The target is a DUF3887 domain-containing protein from an unclassified Rhodanobacter, and the sequence used here may be just one domain of it.

Target sequence: MSSKLLDDLDHGQYAAAGADFDTKMKVLTPERLQSFWEKLPERWGALGARDNARLVQKDGNDIVVTPLHFGDKVANAVVVCTPAGQISGFHVFLQP

The binder is an 82-residue minibinder that starts as: SSVRDAFETADFFLEQFDGEIPPIMAELMGDYMLEMLREYAREMGKEKELKELAEKLKKTKTRKEFKEVIEELKELMGYKDD

Computed backbone of the complex, before any changes:
Amino acid sequence: MSSKLLDDLDHGQYAAAGADFDTKMKVLTPERLQSFWEKLPERWGALGARDNARLVQKDGNDIVVTPLHFGDKVANAVVVCTPAGQISGFHVFLQP
Amino acid sequence: SSVRDAFETADFFLEQFDGEIPPIMAELMGDYMLEMLREYAREMGKEKELKELAEKLKKTKTRKEFKEVIEELKELMGYKDD
Repeated sequence: MSSKLLDDLDHGQYAAAGADFDTKMKVLTPERLQSFWEKLPERWGALGARDNARLVQKDGNDIVVTPLHFGDKVANAVVVCTPAGQISGFHVFLQP
Repeated sequence: SSVRDAFETADFFLEQFDGEIPPIMAELMGDYMLEMLREYAREMGKEKELKELAEKLKKTKTRKEFKEVIEELKELMGYKDD
């Protein structure tokens, strides 16, 4: 689920990226996802390697954290997956 | 700095939403802001205030509420946008 989201974003497939969003997350339209995703390398550097994802369980949700390398910066792509198989959260958090 | 990184992350978060914020995302942002700012707030003697604002951030339900708390955090930390 989370790797598919990131793969879709990498390939410019913004409608597909949001296909598993829950109702609240669907406010992130394909246009808004595109704007968000494309701004990250503009501010932080060209997107490069993806490190191994890790899973954290919280409040009945699976939270998948994937480190992404933007030039010399590292940011965590965080995807929240519900037990029903929907994405209820997504953001990219710049590491120190 | 981790203060600049934290506020850049928060500004990008605000660009993702135009109304309601998913509760789990507000929770994650509150935990994130606390983690990123705690050492600096402690050095300034403001760790209690930071914890209170981080909890307030986790309870926000709209972009407007979230932005207002982010501005309070910026003021607390003495952070000025470029």

The site spans a helical face of the target, including F36, K39, L40, R43 and W44, and neighboring strands, notably S88 to L94. The binder meets it with two helices and their connecting loop. All structures and outcomes here are computational predictions, and none has been measured.

Each candidate is compared with the template, the best design so far, and its changes, always to binder residues, are kept only if it ranks better.

The first candidate, F12W with Y32V, ranks far worse. In the template, F12 on the first helix lies against target K39, L40, R43 and W44, while Y32 on the second touches target F93 and hydrogen-bonds to the L94 backbone. Tryptophan may be too bulky, and valine cannot offer tyrosine's hydroxyl, but no reliable pose emerges to test either idea.

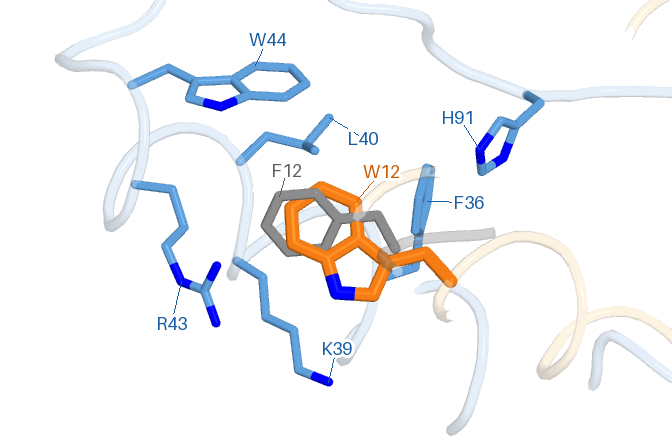
F12W near target K39, L40, R43 and W44, with the old side chain gray, the new one orange and target residues blue. These views use one predicted model apiece and draw its polar contacts as dashes; a bond that most other predictions lack is treated as absent in the text.

D5E, F13L and P22D together are predicted to diminish binding. In the loop, D22 gains a salt bridge to target K24 and a hydrogen bond to S88, and L13 still touches target H91. E5 reaches target R43 and W44, but binder E8 and F12 lose their hold on W44, so the gains may come at the expense of existing contacts.

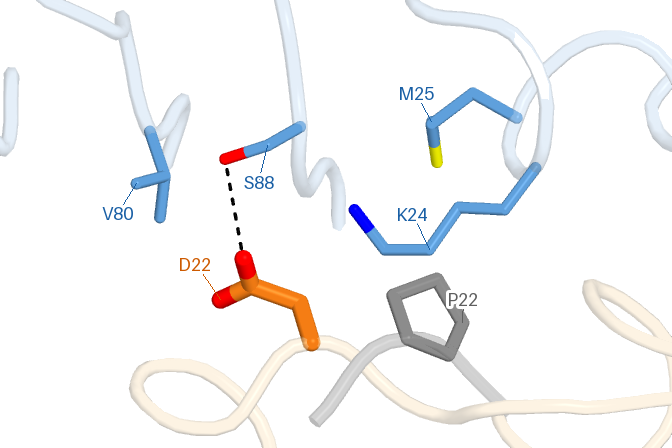
P22D beside target K24, M25 and S88.

With I24M and M25Y, predicted affinity is much lower. Both sit early in the second helix. I24 rests on target V80 and S88, whereas methionine only grazes the surface. Tyrosine adds a hydrogen bond to the target's F90 backbone but gives up contact with H91, suggesting a poorer fit against the strands.

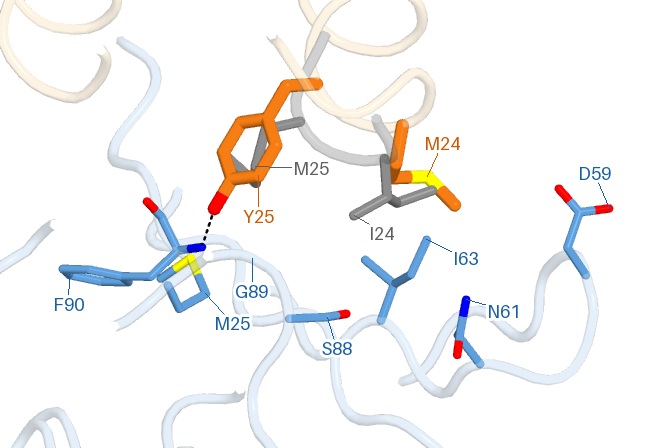
M25Y and I24M with target N61, S88, G89 and F90.

S2L with E27Y leaves the ranking essentially unchanged. L2 makes fuller contact with target P96. Y27 leans on target K58, replacing a salt bridge but also removing a negative charge near target D59, and these effects may offset each other.

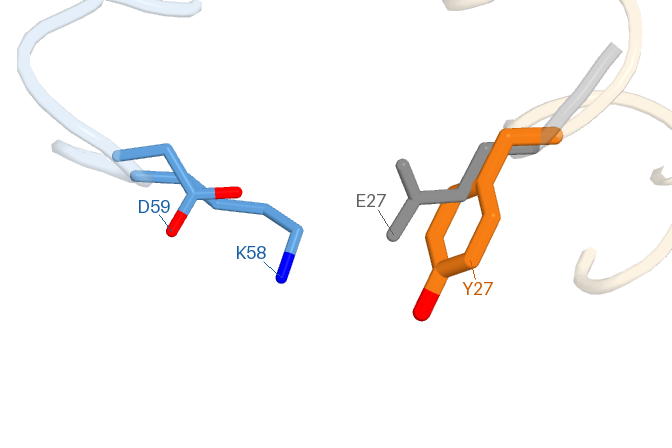
E27Y next to target K58 and D59.

Combining D5W, F12W and M25W gives a far poorer predicted binder. W5 takes over target L40, R43 and W44, while W12 shifts to L28, F36 and H91. W25 spreads over the target's strands. The large rings find surface to cover, but the hydrogen bonds from binder E8 to W44 and T9 to L94 disappear, as does E15's salt bridge to K39.

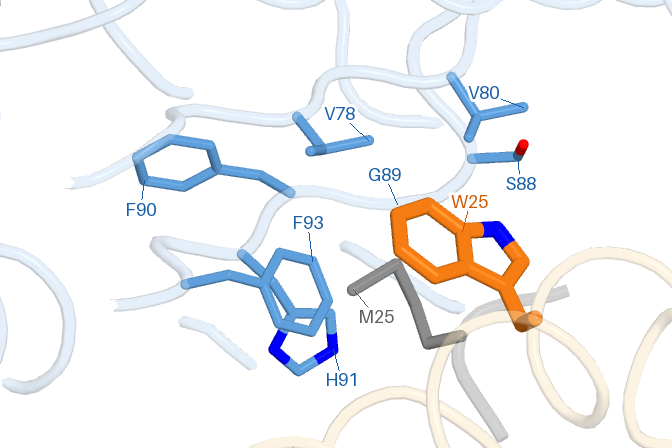
M25W among target V78, V80, G89, H91 and F93.

The candidate carrying F13Q and M25S ranks worse. Both new side chains hydrogen-bond to target H91, which their predecessors simply lay against, yet binder T9 loses its backbone hydrogen bond there. Burying polar groups means stripping away water, a cost the new bonds may not repay.

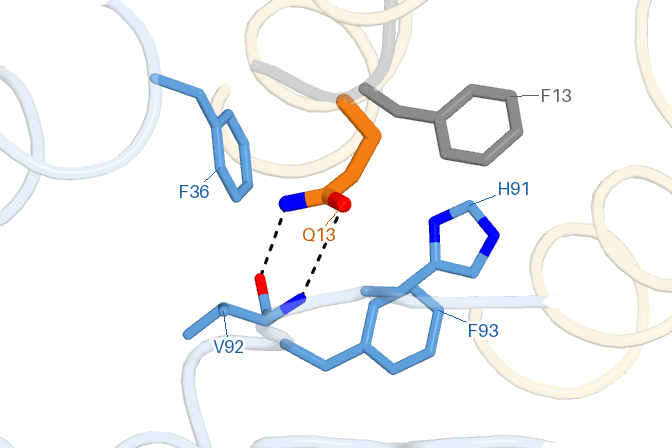
F13Q with target F36, H91, V92 and F93.

Predicted affinity is also lower for F13L with F17T. Leucine keeps the contact with target H91. In the loop, however, F17 touches target V27 and makes a backbone hydrogen bond to R32, while threonine holds no lasting contact, a plausible source of the decline.

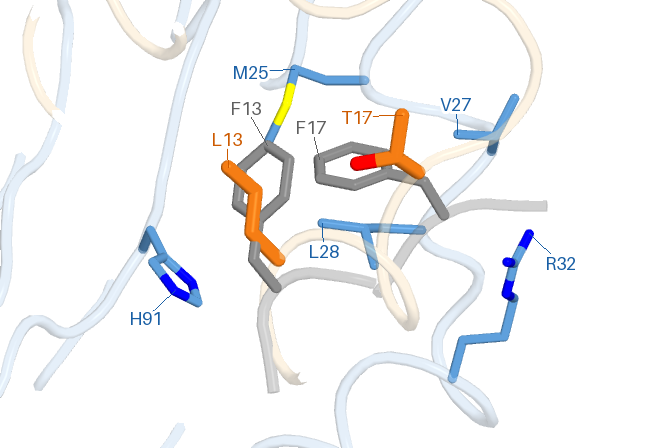
F17T and F13L near target V27, R32 and H91.

Q16N with E20P is predicted to boost binding, and this candidate becomes the template. At the end of the first helix, N16 still touches target L28 and F36 but drops glutamine's hydrogen bonds to R32, F90 and H91. P20 has no steady partner, so the contacts do not readily explain the gain. Proline may help by stiffening the loop.

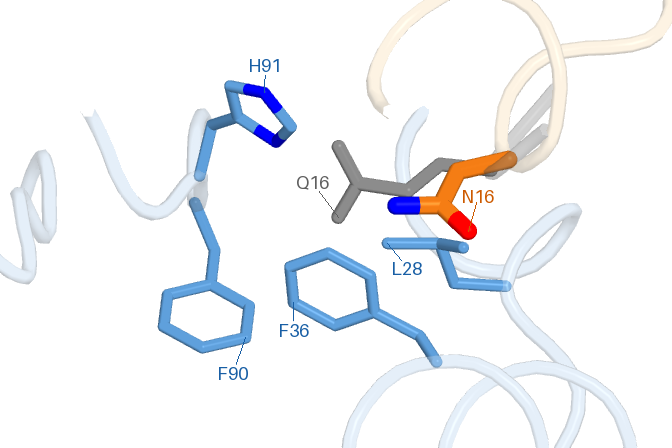
Q16N beside target L28, F36, F90 and H91.

N16G, E27R and D31P make no clear difference to the ranking. Glycine only brushes the target, and the salt bridges from binder positions 27 and 31 to target K58 both vanish. These interactions appear dispensable, although new contacts from binder F12, P22 and P23 may compensate.

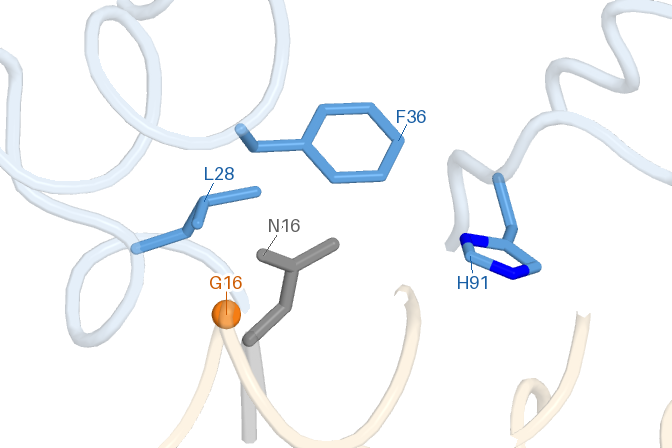
N16G near target L28, F36 and H91.

E8Y, F13H and M25I together rank far worse. Tyrosine forfeits E8's hydrogen bond to target W44, histidine adds one to H91, and isoleucine keeps H91 but loses G89 and F93. The binder shifts, and its T9 no longer hydrogen-bonds to target H91 or L94, so the damage seems to extend beyond the changed positions.

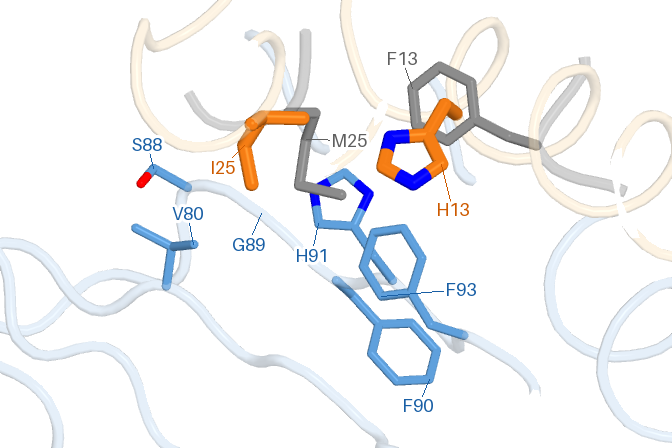
M25I and F13H against target G89, H91 and F93.

F12M with I24R yields a better predicted binder and is carried forward. M12 contacts target K39, L40 and R43, where the template's phenylalanine touches K39, R43 and W44. A flexible, nonpolar chain may fit among these long side chains more easily than a ring. R24 trades target V80 for S88, and either change could account for the gain.

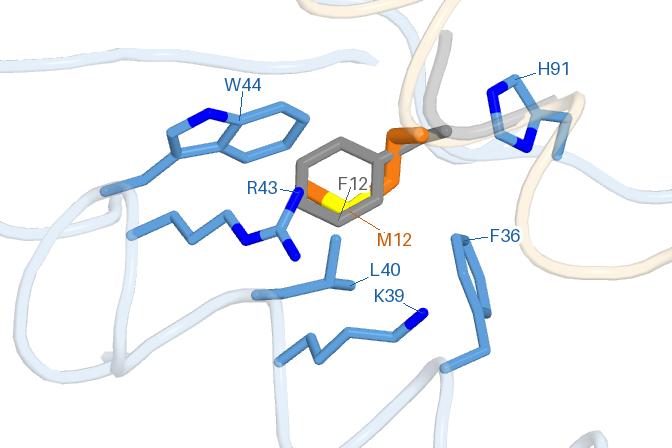
F12M among target K39, L40, R43 and W44.

For L28W, Y32L and M36N, predicted affinity is far lower. In the template, these second-helix positions cover a stretch of the target from V78, V80 and F93 to Q95 and P96. The candidate has no trustworthy pose, so crowding at 28 and lost contacts at 32 and 36 are only possible explanations.

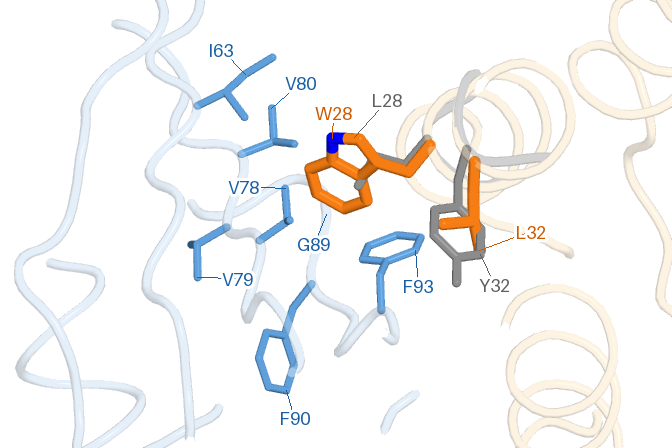
L28W and Y32L, overlaid on the earlier design's pose, near target V78, V80 and F93.

N16M, R24I and M25Q are predicted to boost binding, making this the new template. M16 adds target H91 to its contacts with L28 and F36, a largely nonpolar patch suited to methionine. The restored I24 regains target V80, and Q25 hydrogen-bonds to the F90 backbone. Tyrosine made that bond in a much poorer candidate, so the bond alone is no guarantee of improvement.

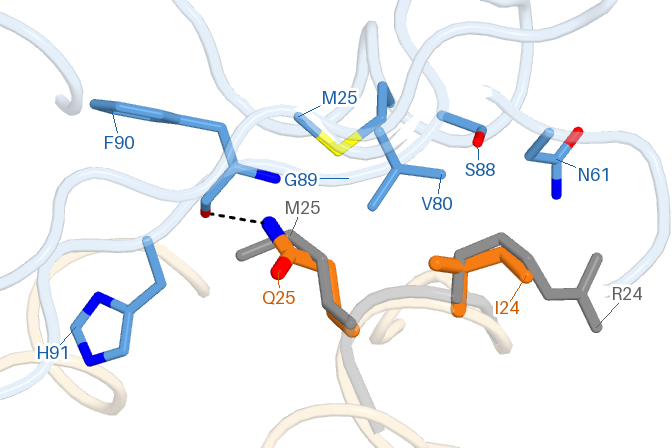
M25Q and R24I with target V80, S88, G89 and F90.

F17D with M36Q is a much poorer predicted binder. D17 still touches target V27 and now reaches R32, but puts a charge where a ring met a nonpolar side chain. Q36 keeps target P96 and loses Q95. Binder M12 also slips away from target L40 and W44.

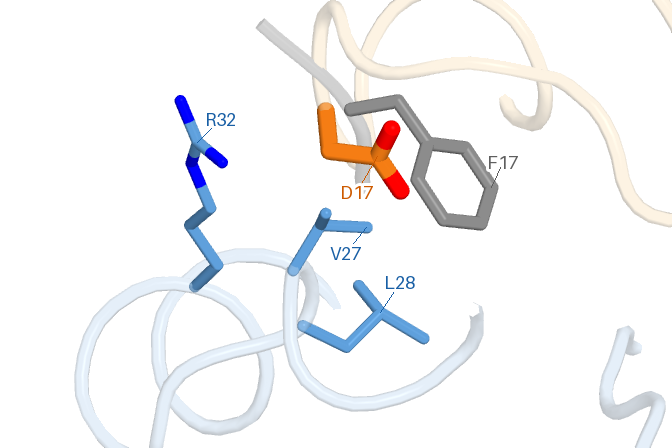
F17D near target V27, L28 and R32.

M29N with Y32E is predicted to diminish binding sharply. Both original residues lie against target F93. Asparagine loses that contact, while glutamate keeps it but forfeits the hydrogen bond to the L94 backbone. An exposed aromatic ring is probably better covered by nonpolar neighbors than by an amide and an acid.

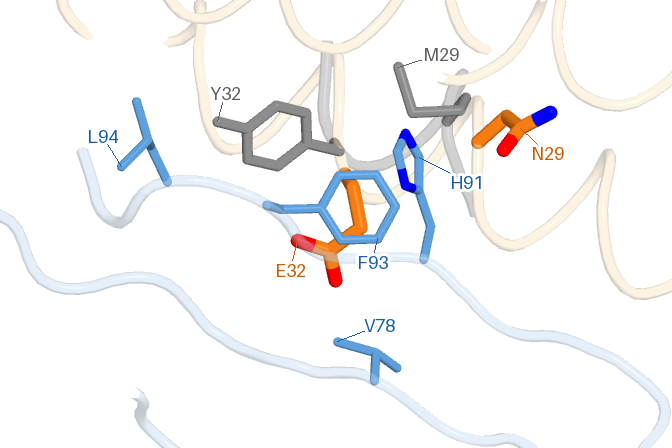
Y32E and M29N around target F93 and L94.

T9S with M36S ranks worse. S9 preserves the hydrogen bonds to target H91 and L94 but, lacking threonine's methyl group, no longer presses on F93. S36 loses target Q95 and scarcely reaches P96. Reduced nonpolar contact is a likely cause.

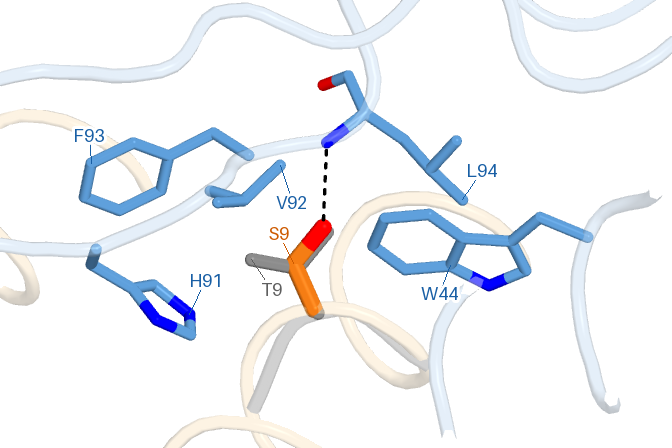
T9S beside target H91, F93 and L94.

The best design overall is the candidate made with N16M, R24I and M25Q. It differs from the start by F12M, Q16M, E20P and M25Q, ranks far better, and has a confidently predicted interface.

Final sequence: SSVRDAFETADMFLEMFDGPIPPIQAELMGDYMLEMLREYAREMGKEKELKELAEKLKKTKTRKEFKEVIEELKELMGYKDD

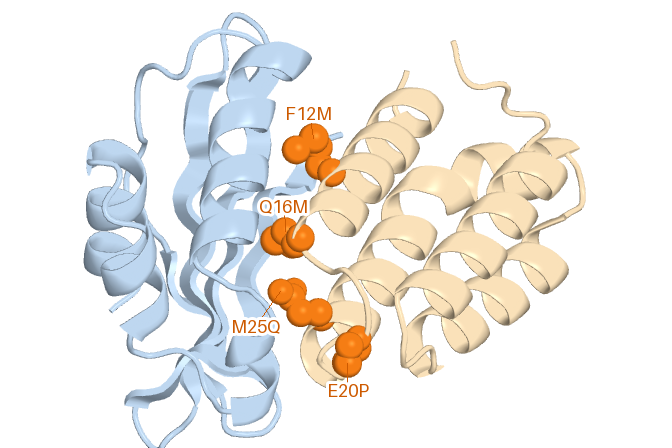
The final complex, with the target pale blue, the binder pale orange and side chains that differ from the start as orange spheres.

Because changes always come in groups, the preference at any single position is an inference. On the target's helical face, the predictions favor flexible nonpolar side chains: methionine at binder position 12 against F36, K39, L40, R43 and W44, and at 16 against L28, F36 and H91, though smaller residues are tolerated at 16. Binder E8's hydrogen bond to W44 appears worth keeping, as do F17 against target V27 and proline at loop position 20.

Along the strands, the predictions favor binder T9 for its hydrogen bonds and methyl group, F13 against target H91, I24 against V80 and S88, and a slender glutamine at 25 reaching the F90 backbone. Binder L28, M29 and Y32 cover target F93, Y32 also bonds to the L94 backbone, and M36 covers Q95 and P96. Salt bridges to target K58 seem to matter less.

The predictions argue against tryptophan at binder position 12, large rings at 25 or 28, replacing Y32, and polar substitutes at 13, 17, 29 or 36. They also warn against adding contacts that displace the hydrogen bonds made by binder E8 and T9.